User: How can a binder grip a surface where greasy side chains and exposed backbone lie among acidic groups? That is the problem at this site on 7,8-dihydroneopterin aldolase from Actinomycetes.

Target: MTERRAPDRIAVRGLTAHAHHGVYAFEREQGQTFRVDAVLELDTIPAAAGDDLERTVNYAELAQRLHAVLTGEPVDLLETLAQRLVDVCLADPLVDAVEITVHKPEADLGVVFDDVTVTIRRERDPSLPATRELAAGHGDGATGGGRRGTP

Starting minibinder: SSETLEESIAFRRQFIAMSEPRVARFRALPGLTDEDRADIDRMASLIERQRRYVELLDGDRYHAAAAEFNQTVRDFQRRYFRNQAERAAQ

This is the structural model for those sequences.
């Protein structure tokens, strides 16, 4: 077995926005502060070899897309929001995996705490190119997320 | 059915009602510093302002006060946990 190189990483950390995610009606009405960290795994060697922006992730563009999701249509669960942020990152074919952390530090948990987070990691599914082959007329990279209200 | 404004007012009152016992729990914590007590007093003052802005139908000022309340809670909790960790390390 040849030694494999640990994956290189590009991170956008502390992306902060006021947003309206949550199950409580007052959260939807008034919102609160959310913070997102995104850590992308990719191979940076090709970009570095040629100083070539086309071979790496445009992290400025990525940050804007993540911010748009974060401030966009509210969802009930942090897990749902995190998956939507994953989908944005994995839409770039250069990204092999991503770890998303969503922070909701202003939540009321009934006890004193420092922070509350959901962290998920997703790898690119090699079978997804078959979906693109079938989509000669269908643009589909991700299934739509559902919203669920819980009384 | 209620108008959207009526629903907003009800939601704001719900937040206020949940916030009052939260502040009471903070006041009951051991080891509060003077800075901690000042933040807890500020939280109580912000609840009173939020209640007033609901009565005045001033949504913009309500949201600003609610955001400041949330930020004050964040700052207090981070400091309180830091202080507890420092005491445990002594």
């Amino acid at each position: 077995m040849t030694e494999r190189r640990a994956p290189d990483r590009i991170a956008v950390r502390g992306l902060t926005a006021h947003a309206h995610h949550g199950v409580y009606a007052f959260e939807r009405e008034q919102g609160q502060t959310f913070r997102v960290d995104a850590v992308l795994e990719l191979d940076t060697i090709p970009a570095a070899a040629g100083d070539d922006l086309e071979r790496t992730v445009n992290y400025a563009e990525l940050a804007q897309r993540l911010h748009a999701v974060l401030t966009g249509e509210p969802v009930d669960l942090l897990e749902t929001l995190a998956q939507r942020l994953v989908d944005v990152c994995l839409a770039d074919p250069l990204v092999d995996a991503v770890e998303i952390t969503v922070h909701k530090p202003e939540a009321d948990l009934g006890v004193v705490f420092d922070d509350v987070t959901v962290t998920i990691r997703r790898e690119r599914d090699p079978s997804l190119p078959a979906t693109r082959e079938l989509a000669a007329g269908h643009g589909d990279g991700a299934t739509g997320g559902g919203r669920r209200g819980t009384p | 059915s209620s108008e959207t404004l009526e629903e907003s007012i009800a939601f704001r009152r719900q937040f206020i009602a949940m916030s009052e016992p939260r502040v009471a729990r903070f006041r009951a914590l051991p080891g509060l510093t003077d800075e901690d007590r000042a933040d807890i007093d500020r939280m109580a003052s912000l609840i009173e302002r939020q209640r007033r802005y609901v009565e005045l139908l001033d949504g913009d000022r309500y949201h600003a006060a609610a955001a400041e309340f949330n930020q004050t809670v964040r700052d207090f909790q981070r400091r309180y946990f830091r202080n507890q960790a420092e005491r445990a390390a002594q």

Expert: It has to cover the nonpolar patches while giving polar groups partners in place of water. The binder's first and third helices face a target helix around F26 and E29, and a target loop running from P105 to D114. All structures and outcomes here are computed predictions, and real binding may differ.

User: What does the binder mutation R25->H do?

Expert: Predicted binding is greatly reduced. In helix 1, R25 forms a salt bridge with target D108 and hydrogen-bonds to the backbone of target G110. The mutant cannot be placed reliably, plausibly because histidine is shorter and mostly uncharged.

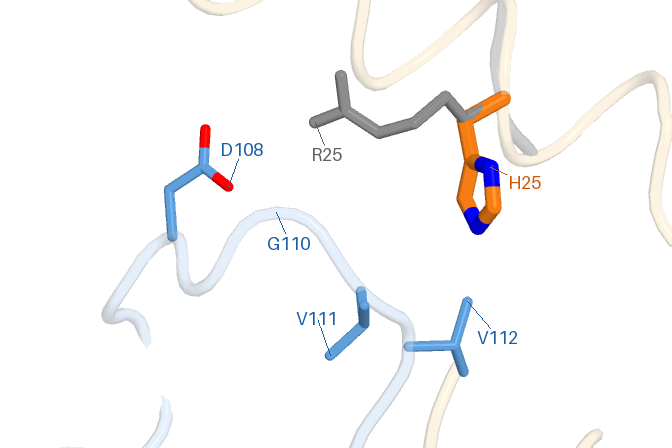
R25->H overlaid on the starting pose near target D108 and G110, with the old side chain gray, the new one orange and target residues blue. These views use one predicted model apiece and draw its polar contacts as dashes; the text follows the consensus of the predictions, so the two can differ.

User: And F11->N + Q77->L?

Expert: The pair is far inferior by the score, with no dependable bound structure. Binder F11 rests against target A25, F26 and E29, while Q77 in helix 3 hydrogen-bonds to the backbone of target F113. Leucine's side chain cannot make that bond, but either mutation could be responsible.

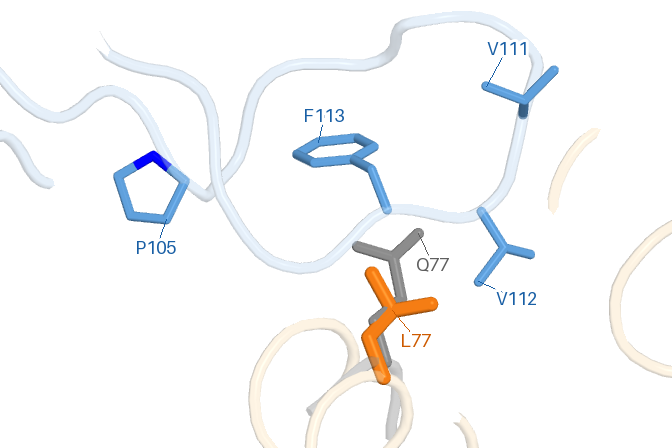
Q77->L overlaid on the starting pose, beside target V112 and F113.

User: What about F11->W + R22->H?

Expert: The calculation strongly disfavors it. R22 in helix 1 pairs with target D108 and hydrogen-bonds to the backbone of target A107. Histidine may fall short of both, and tryptophan may crowd the target helix, but the mutant's placement is uncertain and the effects cannot be separated.

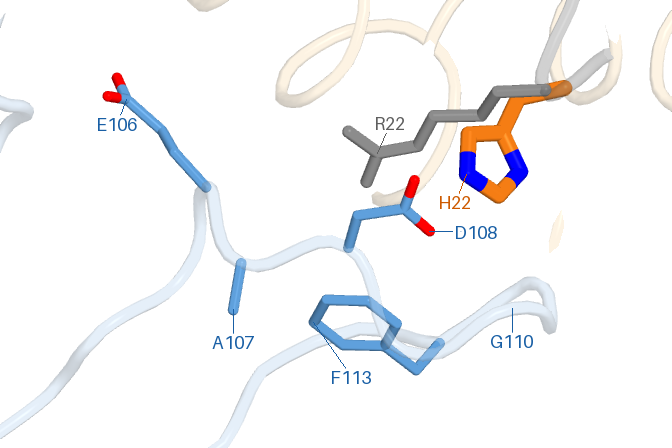
R22->H overlaid on the starting pose, near target A107 and D108.

User: How does R25->P fare?

Expert: It is predicted to bind much worse, and no clear binding mode emerges. Like histidine, proline lacks arginine's reach toward target D108 and G110, and it may also distort helix 1.

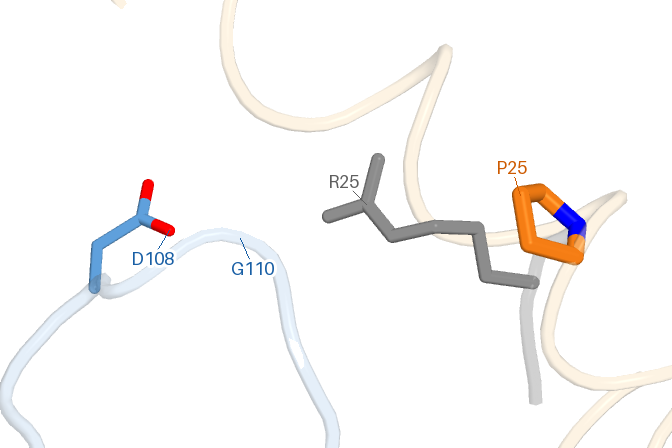
R25->P beside target D108 and G110.

User: What happens with F11->A?

Expert: Predicted binding is greatly improved, and this becomes the working design. Alanine still touches target A25 and E29 but gives up target F26, while binder Q14 gains hydrogen bonds to the backbone of target A25 and F26. A very small side chain probably lets the helices settle together.

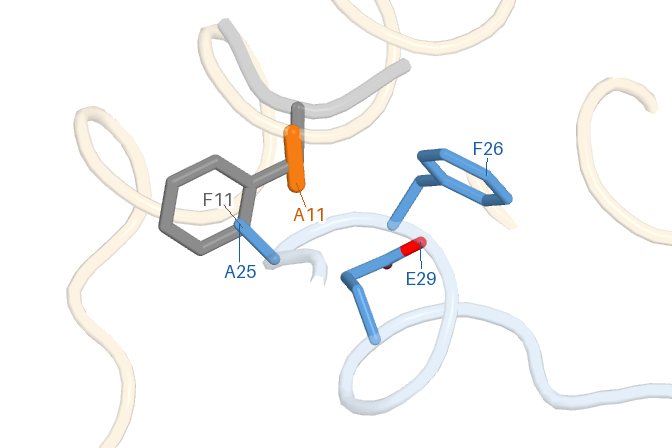
F11->A facing target A25, F26 and E29.

User: On that background, what does R22->K do?

Expert: It is predicted to diminish binding sharply, leaving the complex ill-defined. Lysine keeps the positive charge, so engaging target D108 and the A107 backbone together seems to need arginine's longer, forked side chain.

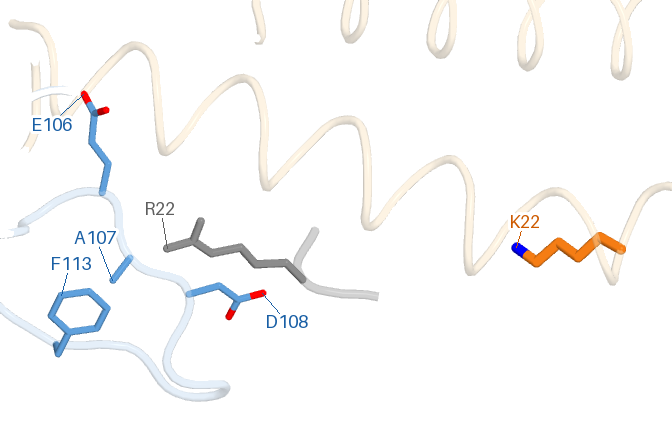
R22->K overlaid on the working design's pose, near target A107 and D108.

User: And F81->N?

Expert: This mutant is far inferior by the score. F81 in helix 3 lies against target D114. Small, polar asparagine may provide too little packing surface, though its own contacts cannot be established.

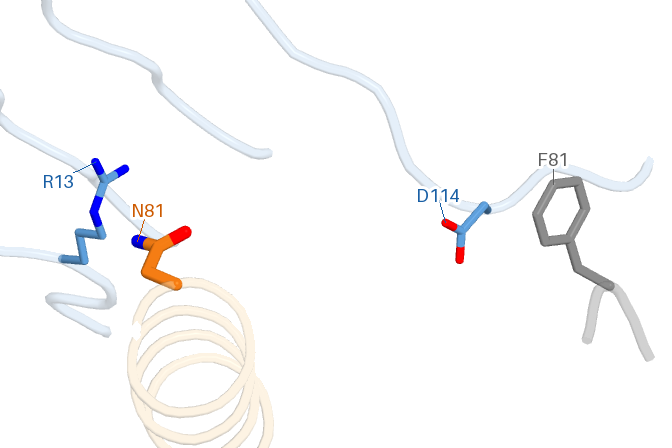
F81->N overlaid on the working design's pose, near target R13 and D114.

User: What about R74->V?

Expert: The calculation favors it, so it joins A11 in the working design. R74 in helix 3 touches target P105 but sits near the like charge of target R35. Valine presumably relieves that repulsion, and it nestles against target P105 and E106. Binder R22 and N70 gain hydrogen bonds to target E106, while binder F26 loses touch with target V112.

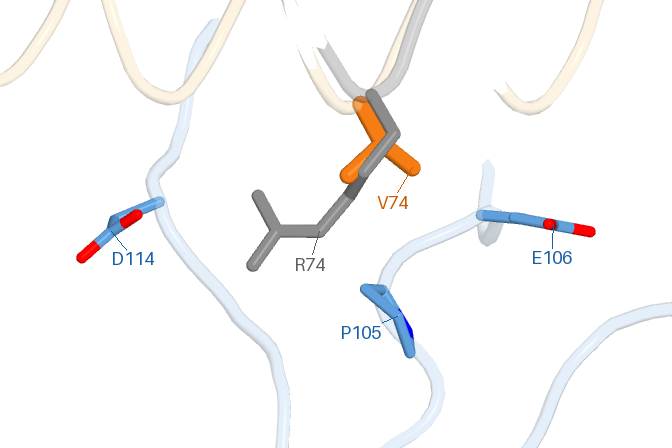
R74->V beside target P105 and E106.

User: How does E3->F + F81->L compare?

Expert: It is superior by the score, and both mutations carry forward. In the binder's N-terminal loop, phenylalanine replaces a negative charge near target E29 and lies against target R28 and E29. L81 reaches target V112 and F113 as well as D114. Elsewhere, binder F26 regains target V112 and binder R78 forms a salt bridge with target D114, while binder R22 loses its bond to target E106 and binder Y80 leaves target V112. Neither mutation can be credited alone.

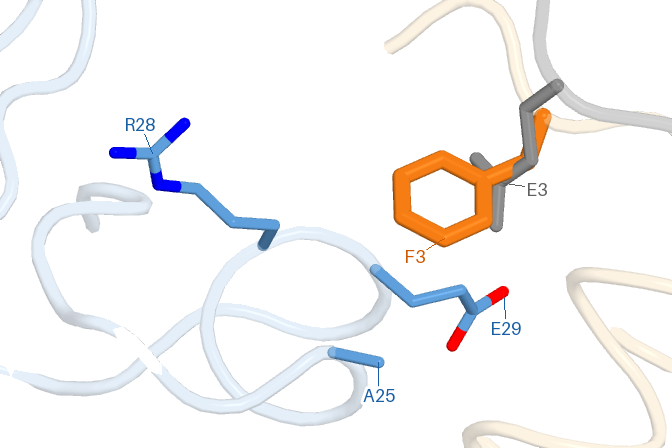
E3->F near target A25, R28 and E29.

User: What does V74->A do?

Expert: Predicted binding is greatly reduced, with no trustworthy placement. Valine covers target P105 and E106, and alanine is probably too small to do so. Removing arginine's charge therefore seems insufficient without some packing bulk.

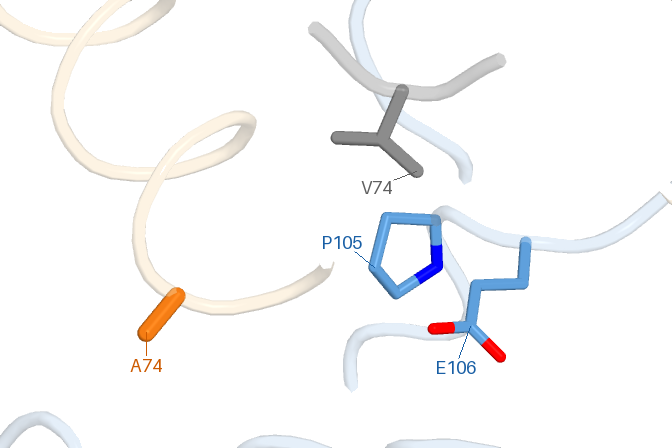
V74->A overlaid on the working design's pose, beside target P105 and E106.

User: And F3->W?

Expert: Predicted binding is essentially unchanged, so F3 stays. Tryptophan keeps the contacts with target R28 and E29 and adds target A25, but the extra reach brings no evident benefit.

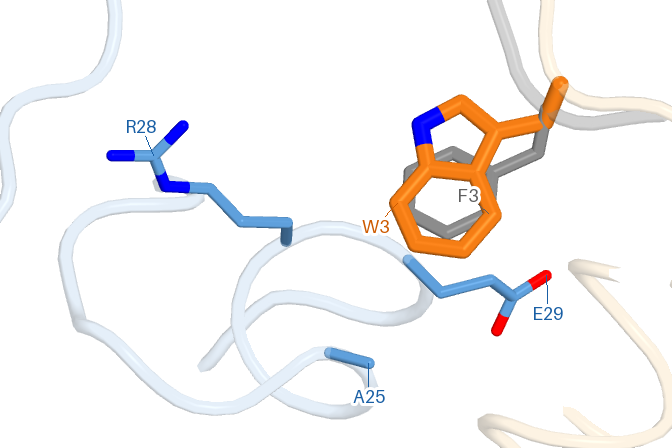
F3->W near target A25, R28 and E29.

User: What happens with F15->T?

Expert: The mutant is predicted to bind much worse. F15 in helix 1 presses against target F26 and Q30, which threonine only grazes. Binder Q14 also loses its hydrogen bonds to the target backbone, and binder V74 leaves target P105. New contacts from binder F3 to target A25 and binder A66 to target Q30 apparently cannot compensate.

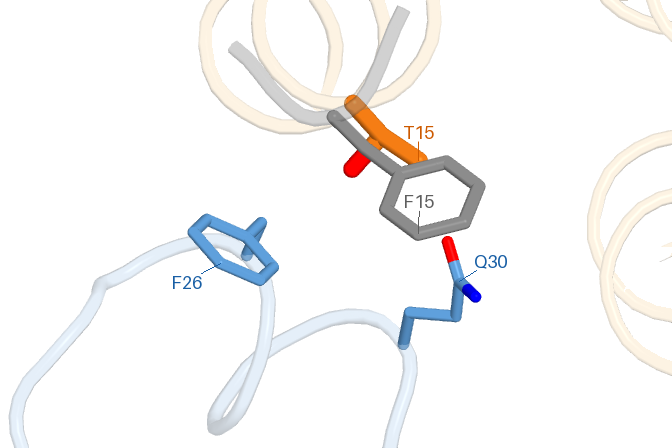
F15->T facing target F26 and Q30.

User: How about S1->D + F3->K?

Expert: The pair is strongly disfavored by the calculation, and its position on the target is unresolved. Binder S1 has no consistent contact, whereas F3 covers target R28 and E29. Losing the ring may matter, but so may either new charge.

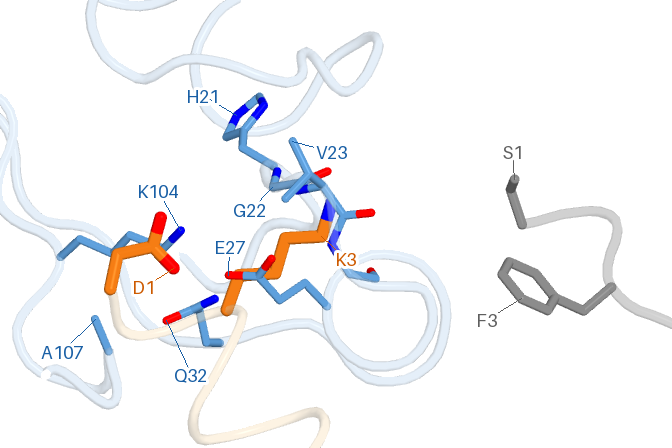
S1->D + F3->K overlaid on the working design's pose, with target residues including Y24, E27 and K104.

User: What does F15->Q + L81->F do?

Expert: It is predicted to diminish binding greatly, with no settled arrangement. Glutamine removes the ring facing target F26 and Q30, and phenylalanine replaces the leucine spanning target V112 to D114. The threonine mutant casts suspicion on position 15, though both changes may contribute.

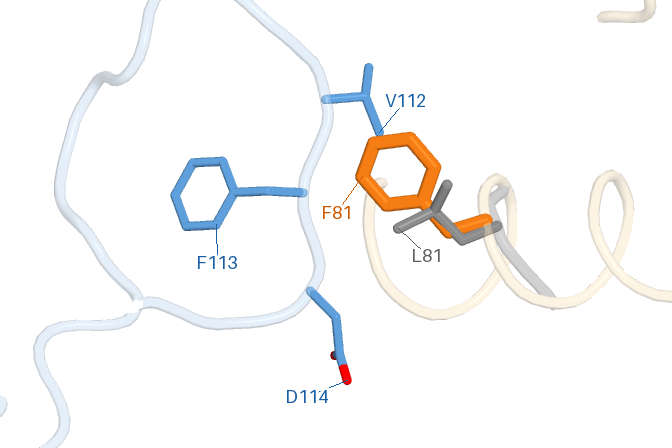
L81->F overlaid on the working design's pose, beside target V112, F113 and D114.

User: And M18->I?

Expert: It is far inferior by the score. M18 in helix 1 fits against target Y24 and F26. Isoleucine's contacts are uncertain, but its shorter, branched shape may fit those rings less well than flexible methionine.

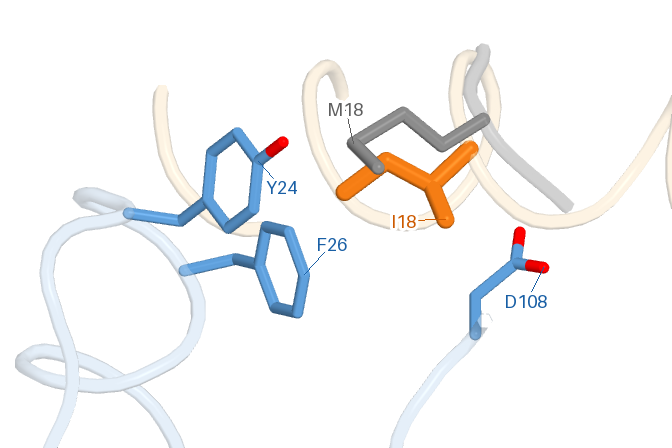
M18->I overlaid on the working design's pose, near target Y24 and F26.

User: What about Y62->R?

Expert: Predicted binding is sharply reduced, and no reliable complex emerges. Y62 in helix 3 both leans on target Q30 and hydrogen-bonds to it. Arginine can donate hydrogen bonds too, so the lost ring or added charge may be the cause.

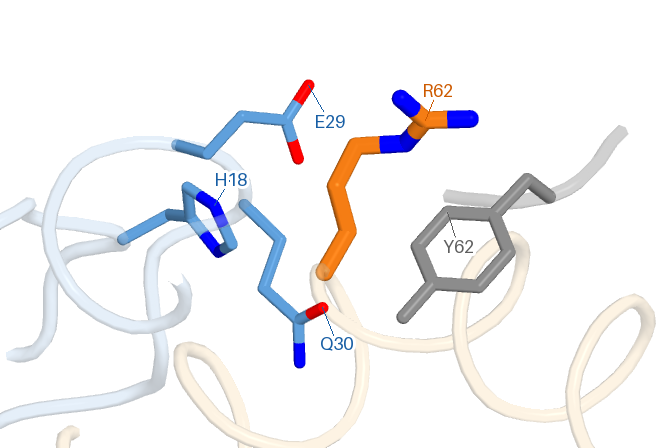
Y62->R overlaid on the working design's pose, near target E29 and Q30.

User: Which design ranks highest overall?

Expert: The one carrying E3->F + F11->A + R74->V + F81->L, which is predicted to bind far better than the start.

Its sequence: SSFTLEESIAARRQFIAMSEPRVARFRALPGLTDEDRADIDRMASLIERQRRYVELLDGDRYHAAAAEFNQTVVDFQRRYLRNQAERAAQ

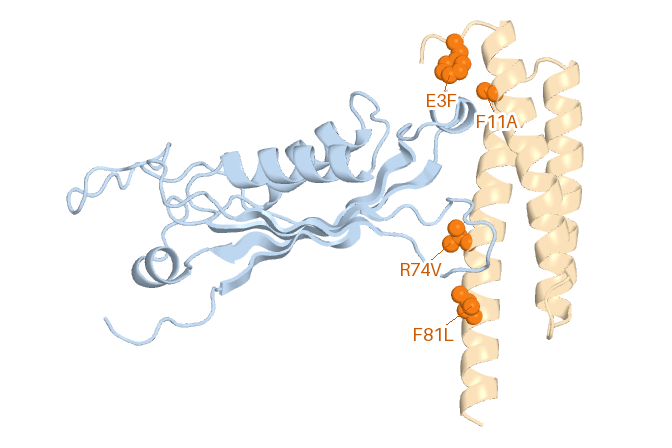
The whole final complex, with the target pale blue, the binder pale orange and side chains that differ from the start as orange spheres.

User: What does this target want from a binder?

Expert: Against the target helix, the predictions favor an aromatic ring at binder position 3, a small alanine at 11 that appears to let Q14 reach the backbone, and retention of F15, M18 and Y62 around target Y24, F26 and Q30.

Along the target loop, they favor arginines at binder positions 22 and 25, each engaging target D108 and nearby backbone. Valine suits position 74, and the top design has leucine at 81 and keeps Q77's backbone bond, though the evidence for those two, as for the ring at 3, comes mainly from paired mutations.

They argue against a positive charge at binder position 74, shrinking 74 to alanine, small polar residues at 15 or 81, and assuming that similar side chains, such as lysine at 22 or isoleucine at 18, can stand in for the originals.